User: The target is a ricin-type beta-trefoil lectin protein from Streptomycetaceae.

Target sequence: MTRTLSRIAATSAGLLLAAGTALITAPSASAITSGQQHNVASGKCLGIYGNVSDNGQDAIQWDCNGNADQNWDYTGVGGGYYQLKNGNGKCLGIWASTGVAIQWGCNGNADQKWYIDSSGGSAQLRNGADWNKCLTISGSGNGALAVLAGCNHQSNQLWY

Starting minibinder sequence: MTEEDEATEWELKLEFYPKFGAAKTEEEKKAVVAELREILKDYPKIEVVIRDDGMAYIVEAKQ

Predicted starting complex, target first:
Amino acid sequence: MTRTLSRIAATSAGLLLAAGTALITAPSASAITSGQQHNVASGKCLGIYGNVSDNGQDAIQWDCNGNADQNWDYTGVGGGYYQLKNGNGKCLGIWASTGVAIQWGCNGNADQKWYIDSSGGSAQLRNGADWNKCLTISGSGNGALAVLAGCNHQSNQLWY
Amino acid sequence: MTEEDEATEWELKLEFYPKFGAAKTEEEKKAVVAELREILKDYPKIEVVIRDDGMAYIVEAKQ
Repeated sequence: MTRTLSRIAATSAGLLLAAGTALITAPSASAITSGQQHNVASGKCLGIYGNVSDNGQDAIQWDCNGNADQNWDYTGVGGGYYQLKNGNGKCLGIWASTGVAIQWGCNGNADQKWYIDSSGGSAQLRNGADWNKCLTISGSGNGALAVLAGCNHQSNQLWY
Repeated sequence: MTEEDEATEWELKLEFYPKFGAAKTEEEKKAVVAELREILKDYPKIEVVIRDDGMAYIVEAKQ
């Protein structure tokens, strides 16, 4: 019997391997799923200003309305990262010079990769191009921009 | 299209997209657009456009 599953401990950074891999059923994945992404501070949804399909259009929060720009589909892209694609067919990315979140054609670049860092009933979304930065809403109202800001567990960068 | 122009554009979006989102009447929206257009007199590479959806967009001006 050689169940030396030490690789489980070696992947403590979010991957545990065991026969059965039961830790992968960790409830953290259920804290955030495809669909509307609600900001904890405001209760509003992640969307795209104007619900348009243009590349470069700003990501913002807005009252949850069920429109395509507020429907985000998570697809695993390796290393524990996810692509977030909205109902208009664009991926959530980052304009590097400003840190503003935008929609853009899905290209697999690091800025379009997101790590779901779940805790309790919500999650921070860490960016693949800047691990210490999280998707953050810059204000309380409709139209407030989504931006990268230092991950600090505050309610404006928690999503459910 | 300089780095300074990009920074100005996103700062204006940071301030004005919430003001547009809060505007509930055509009068309120017109007032916000007018306020922004006054500021844009100093920034000829940036403009505000009202599209067919009735929303105001901050965009790079055509050359």

All structures and outcomes here are computed predictions, with no experimental measurement behind them. What does the binder substitution p.Ala56Ser do?

Advisor: Ala56, in the binder's second strand, forms a backbone hydrogen bond with target Tyr49. Serine is predicted to impair binding severely, so the starting design remains the running best. The variant has no reliable placement on the target. Serine has the same backbone groups as alanine, which suggests that its added hydroxyl is poorly accommodated.

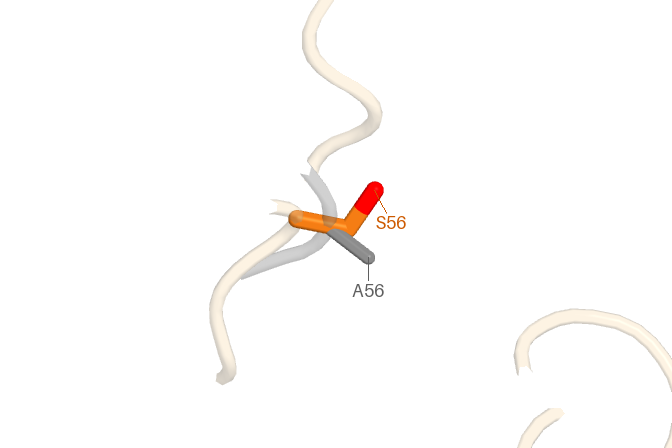
The p.Ala56Ser site, with the old side chain gray and the new one orange; target residues, blue in close-ups, are too distant to appear here. Each close-up shows one of several predicted models, with close polar atoms joined by dashes; the text counts only contacts that most of the models share.

User: What about p.Ala56Pro at the same position?

Advisor: This again replaces the alanine whose backbone bonds to target Tyr49. Proline is predicted to improve binding and is carried forward. The hydrogen bond survives, and binder Tyr57 gains contact with target Val52, while binder Tyr17 and Met55 lose their contacts with target Gly143 and Gly50, respectively. Proline restricts the backbone without adding a polar group, which may hold this strand in a suitable shape.

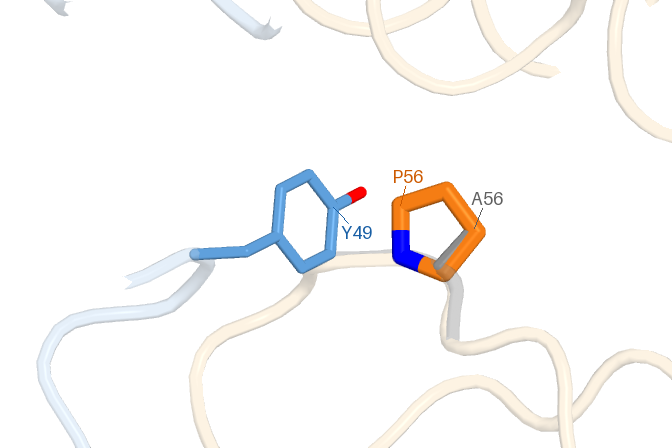
The p.Ala56Pro substitution beside target Tyr49, with the old binder superimposed on the new pose.

User: How does p.Arg51Glu fare?

Advisor: Arg51, in the binder's first strand, makes a salt bridge with target Asp54. Reversing its charge is predicted to impair binding greatly, and arginine stays. No dependable bound arrangement emerges. A likely reason is that glutamate removes the attraction and sets one negative charge near another.

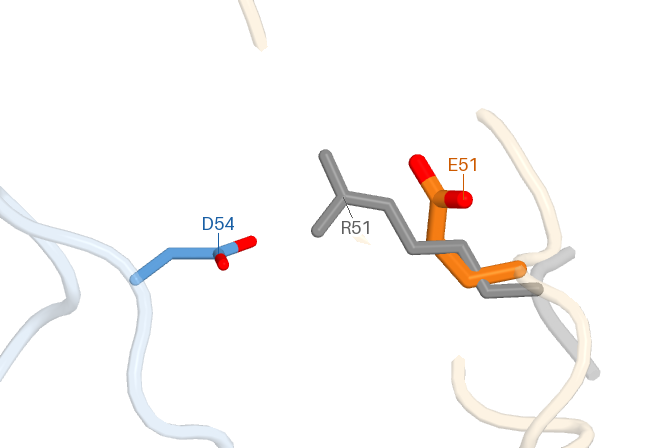
The p.Arg51Glu substitution with target Asp54.

User: What happens with p.Glu15Trp?

Advisor: Glu15 lies in the binder's first helix and has no consistent contact with the target. Tryptophan is predicted to impair binding sharply, leaving the running best unchanged. The modelled complex becomes uncertain, and the contacts do not explain why. A bulky aromatic group might disturb the helix's surroundings, but that is conjecture.

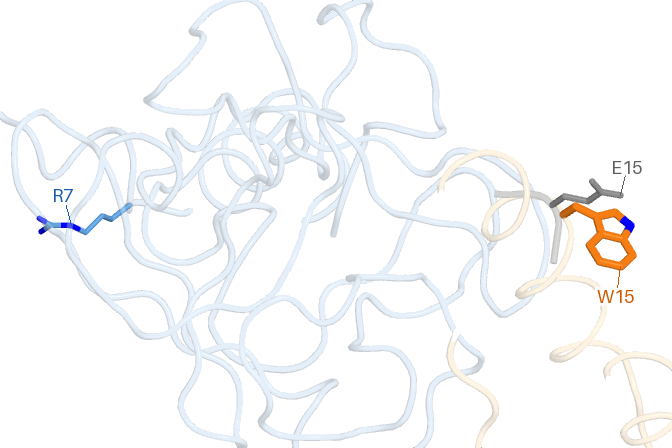
The p.Glu15Trp substitution, shown with target Arg7.

User: And p.Lys13Tyr, in that same helix?

Advisor: Binder Lys13 rests against target Asp58 and forms a salt bridge with it. This substitution is predicted to impair binding heavily, so lysine is kept. The variant cannot be placed with confidence. Tyrosine probably fits poorly because its rigid, neutral ring offers neither lysine's flexible reach nor a positive charge for the aspartate.

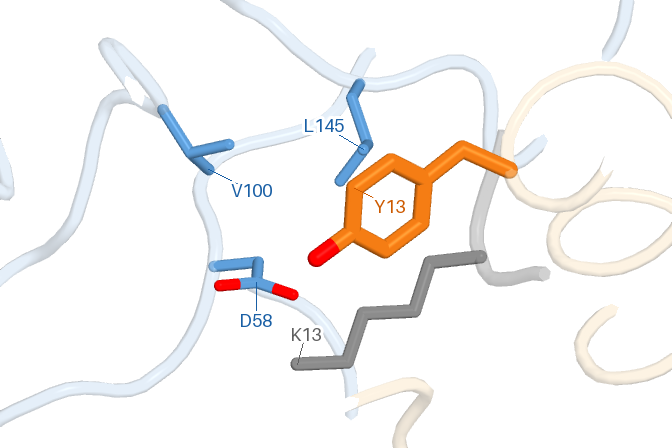
The p.Lys13Tyr substitution among target Asp58, Val100 and Leu145.

User: What does the trial of p.Asp53Asn show?

Advisor: Asp53, in the loop between the binder's strands, only grazes target Gly50 and Val52. Asparagine is predicted to improve binding, and this variant becomes the running best. Asn53 hydrogen-bonds to the backbone of Gly50. Nearby, binder Arg51 gains contact with target Val52, and binder Met55 with target Gly50 and Trp62, although binder Tyr57 loses touch with target Gln57. Unlike a charged aspartate, the amide can donate a hydrogen bond, which may help seat the two loops together.

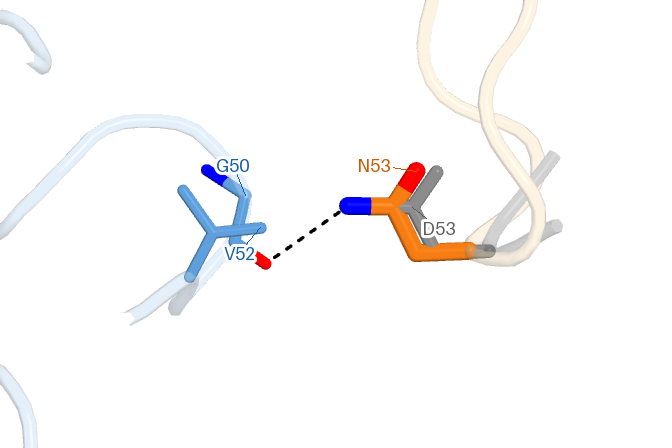
The p.Asp53Asn substitution next to target Gly50 and Val52.

User: What is the effect of p.Gly21Asn?

Advisor: Gly21, in the binder's first helix, lightly brushes target Trp62 and Asn142. Asparagine here is predicted to impair binding severely and is not kept. There is no trustworthy bound structure to inspect. Glycine has only a hydrogen for a side chain, so it may allow a close approach that asparagine obstructs.

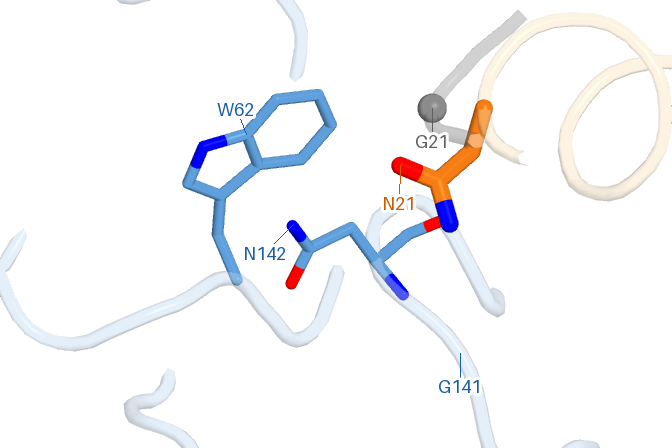
The p.Gly21Asn substitution with target Trp62, Gly141 and Asn142.

User: What if p.Pro56Ala puts the original residue back?

Advisor: Binder Pro56 holds the backbone hydrogen bond to target Tyr49. The reversal is predicted to leave binding about the same, and the running best keeps proline. Alanine makes the same bond. Proline's earlier advantage therefore seems to depend on context: with Asn53 now securing the neighbouring binder loop, extra rigidity may matter less.

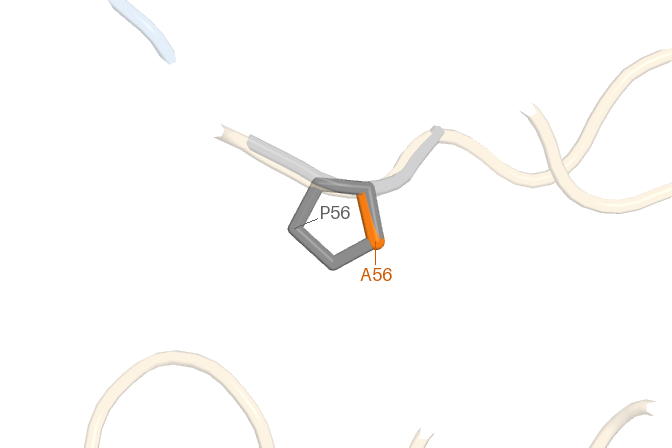
The p.Pro56Ala site, with the old binder superimposed on the new pose and no target residue near enough to draw.

User: How about its neighbour, with p.Tyr57Arg?

Advisor: Tyr57, in the binder's second strand, lies against target Tyr49 and Val52 and hydrogen-bonds to the Tyr49 backbone. Arginine is predicted to impair binding greatly, so tyrosine stays. Arg57 still touches both residues and adds a salt bridge to target Asp54 and a hydrogen bond to target Gln57, but the backbone bond is gone. Binder Tyr17 gains contact with target Asp58, while binder Arg51 loses Val52. The new polar contacts apparently cannot replace tyrosine's fit, and the two arginines may compete for Asp54.

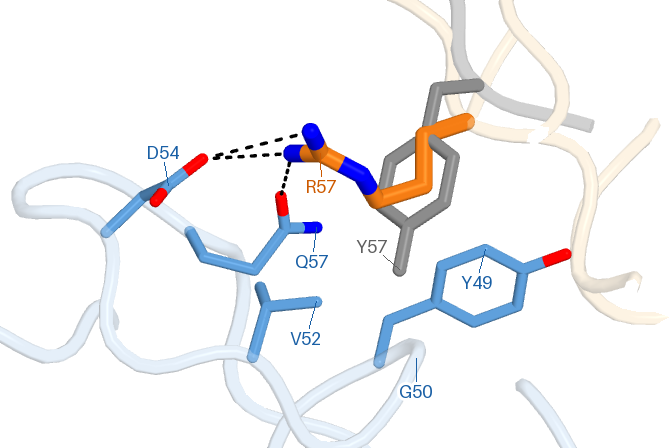
The p.Tyr57Arg substitution among target Tyr49, Gly50, Val52, Asp54 and Gln57.

User: What comes of making p.Glu6Asn and p.Met55Ala together?

Advisor: Glu6, in the binder's first helix, hydrogen-bonds to target Trp95 and Ser97 and touches Thr98. Met55, in its second strand, nestles against target Tyr49, Gly50 and Trp62. Together the substitutions are predicted to impair binding strongly, and neither is retained. Asn6 has no lasting target contact, and Ala55 reaches only Tyr49. Both shorter side chains give up interactions, so either or both could be responsible.

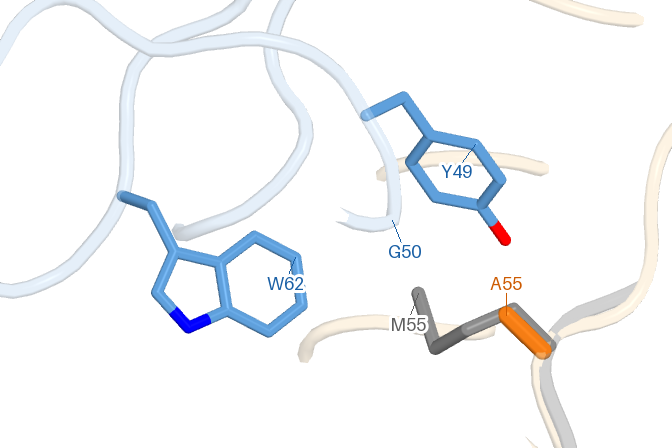
The p.Met55Ala substitution with target Tyr49, Gly50 and Trp62.

User: What does p.Arg51Met do?

Advisor: In the running best, binder Arg51 leans on target Val52 as well as pairing with Asp54. Methionine is predicted to impair binding, and arginine remains. Met51 makes no persistent contact with the target. The penalty is milder than in the earlier glutamate trial, consistent with a neutral residue losing the attraction to Asp54 without adding repulsion.

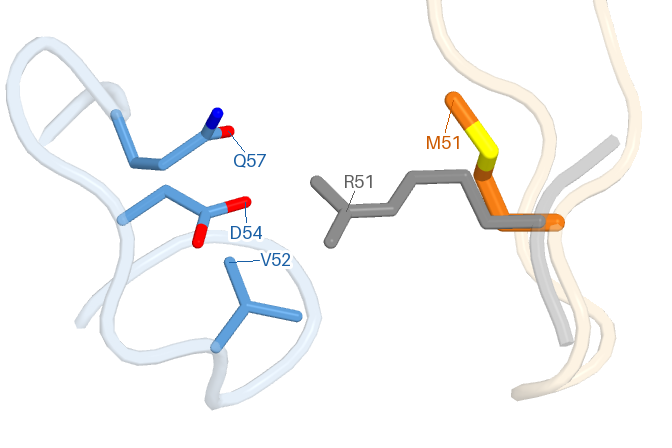
The p.Arg51Met substitution near target Val52, Asp54 and Gln57.

User: And the combination of p.Ala7Gln and p.Trp10Leu?

Advisor: Both sit in the binder's first helix, where Ala7 has no regular target partner and Trp10 lies against target Thr98 and Val100. The pair is predicted to improve binding, and both enter the running best. Gln7 also lacks a stable contact, while Leu10 keeps only Val100. Leucine may fit that nonpolar spot more easily, or glutamine may suit the helix surface, but this trial cannot separate their contributions.

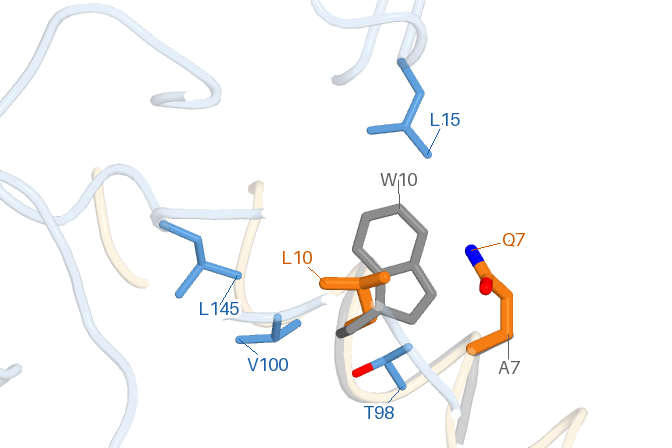
The p.Trp10Leu and p.Ala7Gln substitutions with target Leu15, Thr98, Val100 and Leu145, the old binder superimposed on the new pose.

User: How does p.Lys13Ser compare with that design?

Advisor: Binder Lys13 now touches target Leu145 along with Asp58, its salt-bridge partner. Serine is predicted to impair binding drastically and is dropped. No convincing docked structure results. Since both a small and a large neutral replacement fare badly, lysine's combination of charge and reach is probably what counts.

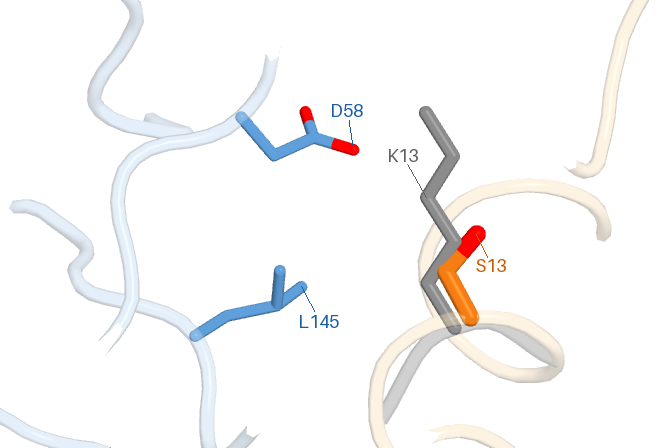
The p.Lys13Ser substitution with target Asp58 and Leu145, the variant overlaid on the earlier design's pose.

User: What about p.Ile39Asn with p.Asn53Tyr?

Advisor: Ile39, in the binder's second helix, makes no sustained target contact, whereas binder Asn53 bonds to the backbone of target Gly50. This combination is predicted to impair binding severely, so the running best stands. Neither new residue engages the target consistently. Binder Arg51 loses target Val52, while binder Tyr17 gains target Leu145. Losing the loop's hydrogen bond is a plausible cause, though a polar residue at position 39 could also unsettle the binder's fold.

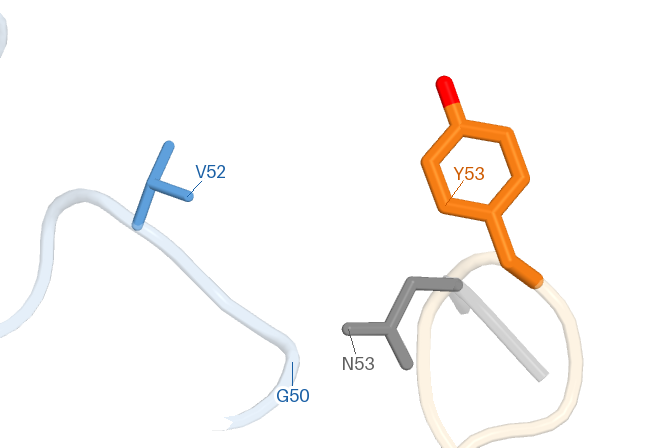
The p.Asn53Tyr substitution beside target Gly50 and Val52.

User: What follows from p.Tyr17Asp?

Advisor: Tyr17 extends from the binder's first helix to lie against target Tyr49 and Gly143. Aspartate is predicted to impair binding greatly and is not adopted. The binder's position becomes uncertain. The likely cost is the loss of the ring's broad packing surface, perhaps compounded by a negative charge near target Asp58.

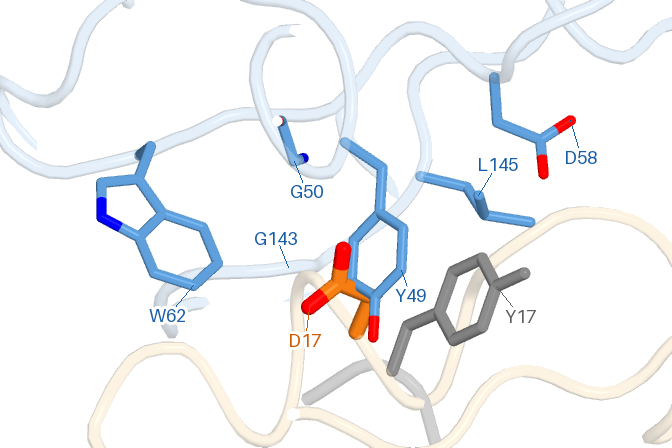
The p.Tyr17Asp variant overlaid on the earlier design's pose, with target residues including Tyr49, Asp58 and Gly143.

User: And p.Tyr17Arg?

Advisor: This replaces the same ring against target Tyr49 and Gly143. Arginine, too, is predicted to impair binding by a wide margin, so tyrosine stays. Arg17 keeps both contacts and adds a salt bridge to target Asp58, so the contacts alone do not explain the result. With either charge faring badly, the site seems to prefer a neutral aromatic ring.

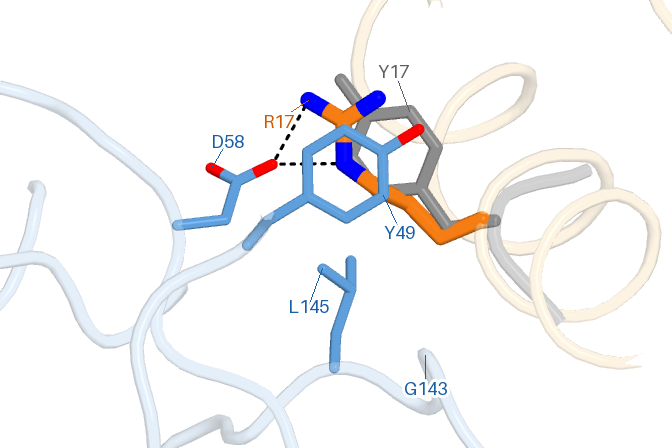
The p.Tyr17Arg substitution among target Tyr49, Asp58, Gly143 and Leu145.

User: What does p.Ile39Arg change?

Advisor: Binder Ile39, in the second helix, has no steady partner on the target. Binding is predicted to be essentially unchanged, and the running best keeps isoleucine. Arginine finds no regular partner either. This tolerance hints that position 53 mattered more in the earlier paired trial, although arginine cannot show what asparagine alone would do.

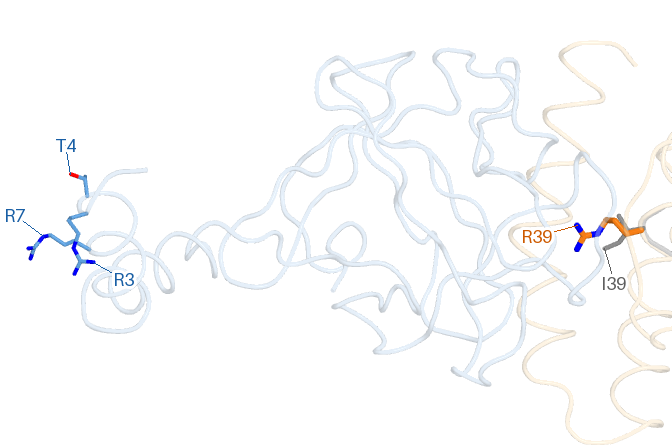
The p.Ile39Arg substitution, shown with target Arg3, Thr4 and Arg7.

User: Which design is best overall?

Advisor: The one carrying p.Ala7Gln, p.Trp10Leu, p.Asp53Asn and p.Ala56Pro. This set is predicted to improve binding greatly over the start, and its interface is modelled with confidence.

Final sequence: MTEEDEQTELELKLEFYPKFGAAKTEEEKKAVVAELREILKDYPKIEVVIRDNGMPYIVEAKQ

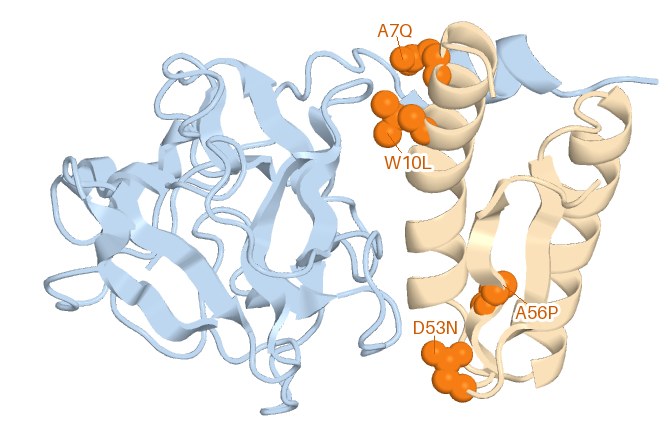
The whole final complex, with the target pale blue, the binder pale orange and side chains that differ from the start as orange spheres.

User: So what does this target want from a binder?

Advisor: The predictions favor long, positive side chains at binder positions 13 and 51, with lysine meeting target Asp58 and arginine meeting target Asp54. They also favor tyrosines at 17 and 57 against target Tyr49, and hydrogen bonds to that target loop's backbone from binder Asn53 and Tyr57. Position 56 suits proline or, with Asn53 present, alanine.

Around this core, binder Leu10, Leu14, Pro18 and Met55 supply nonpolar packing, and Glu6 bonds to target Ser97, although no trial isolates their contributions.

The predictions argue against removing either positive charge, exchanging either tyrosine for a charged residue even when a salt bridge results, or introducing serine at 56, tryptophan at 15 or asparagine at 21, where glycine appears to leave the room the target needs.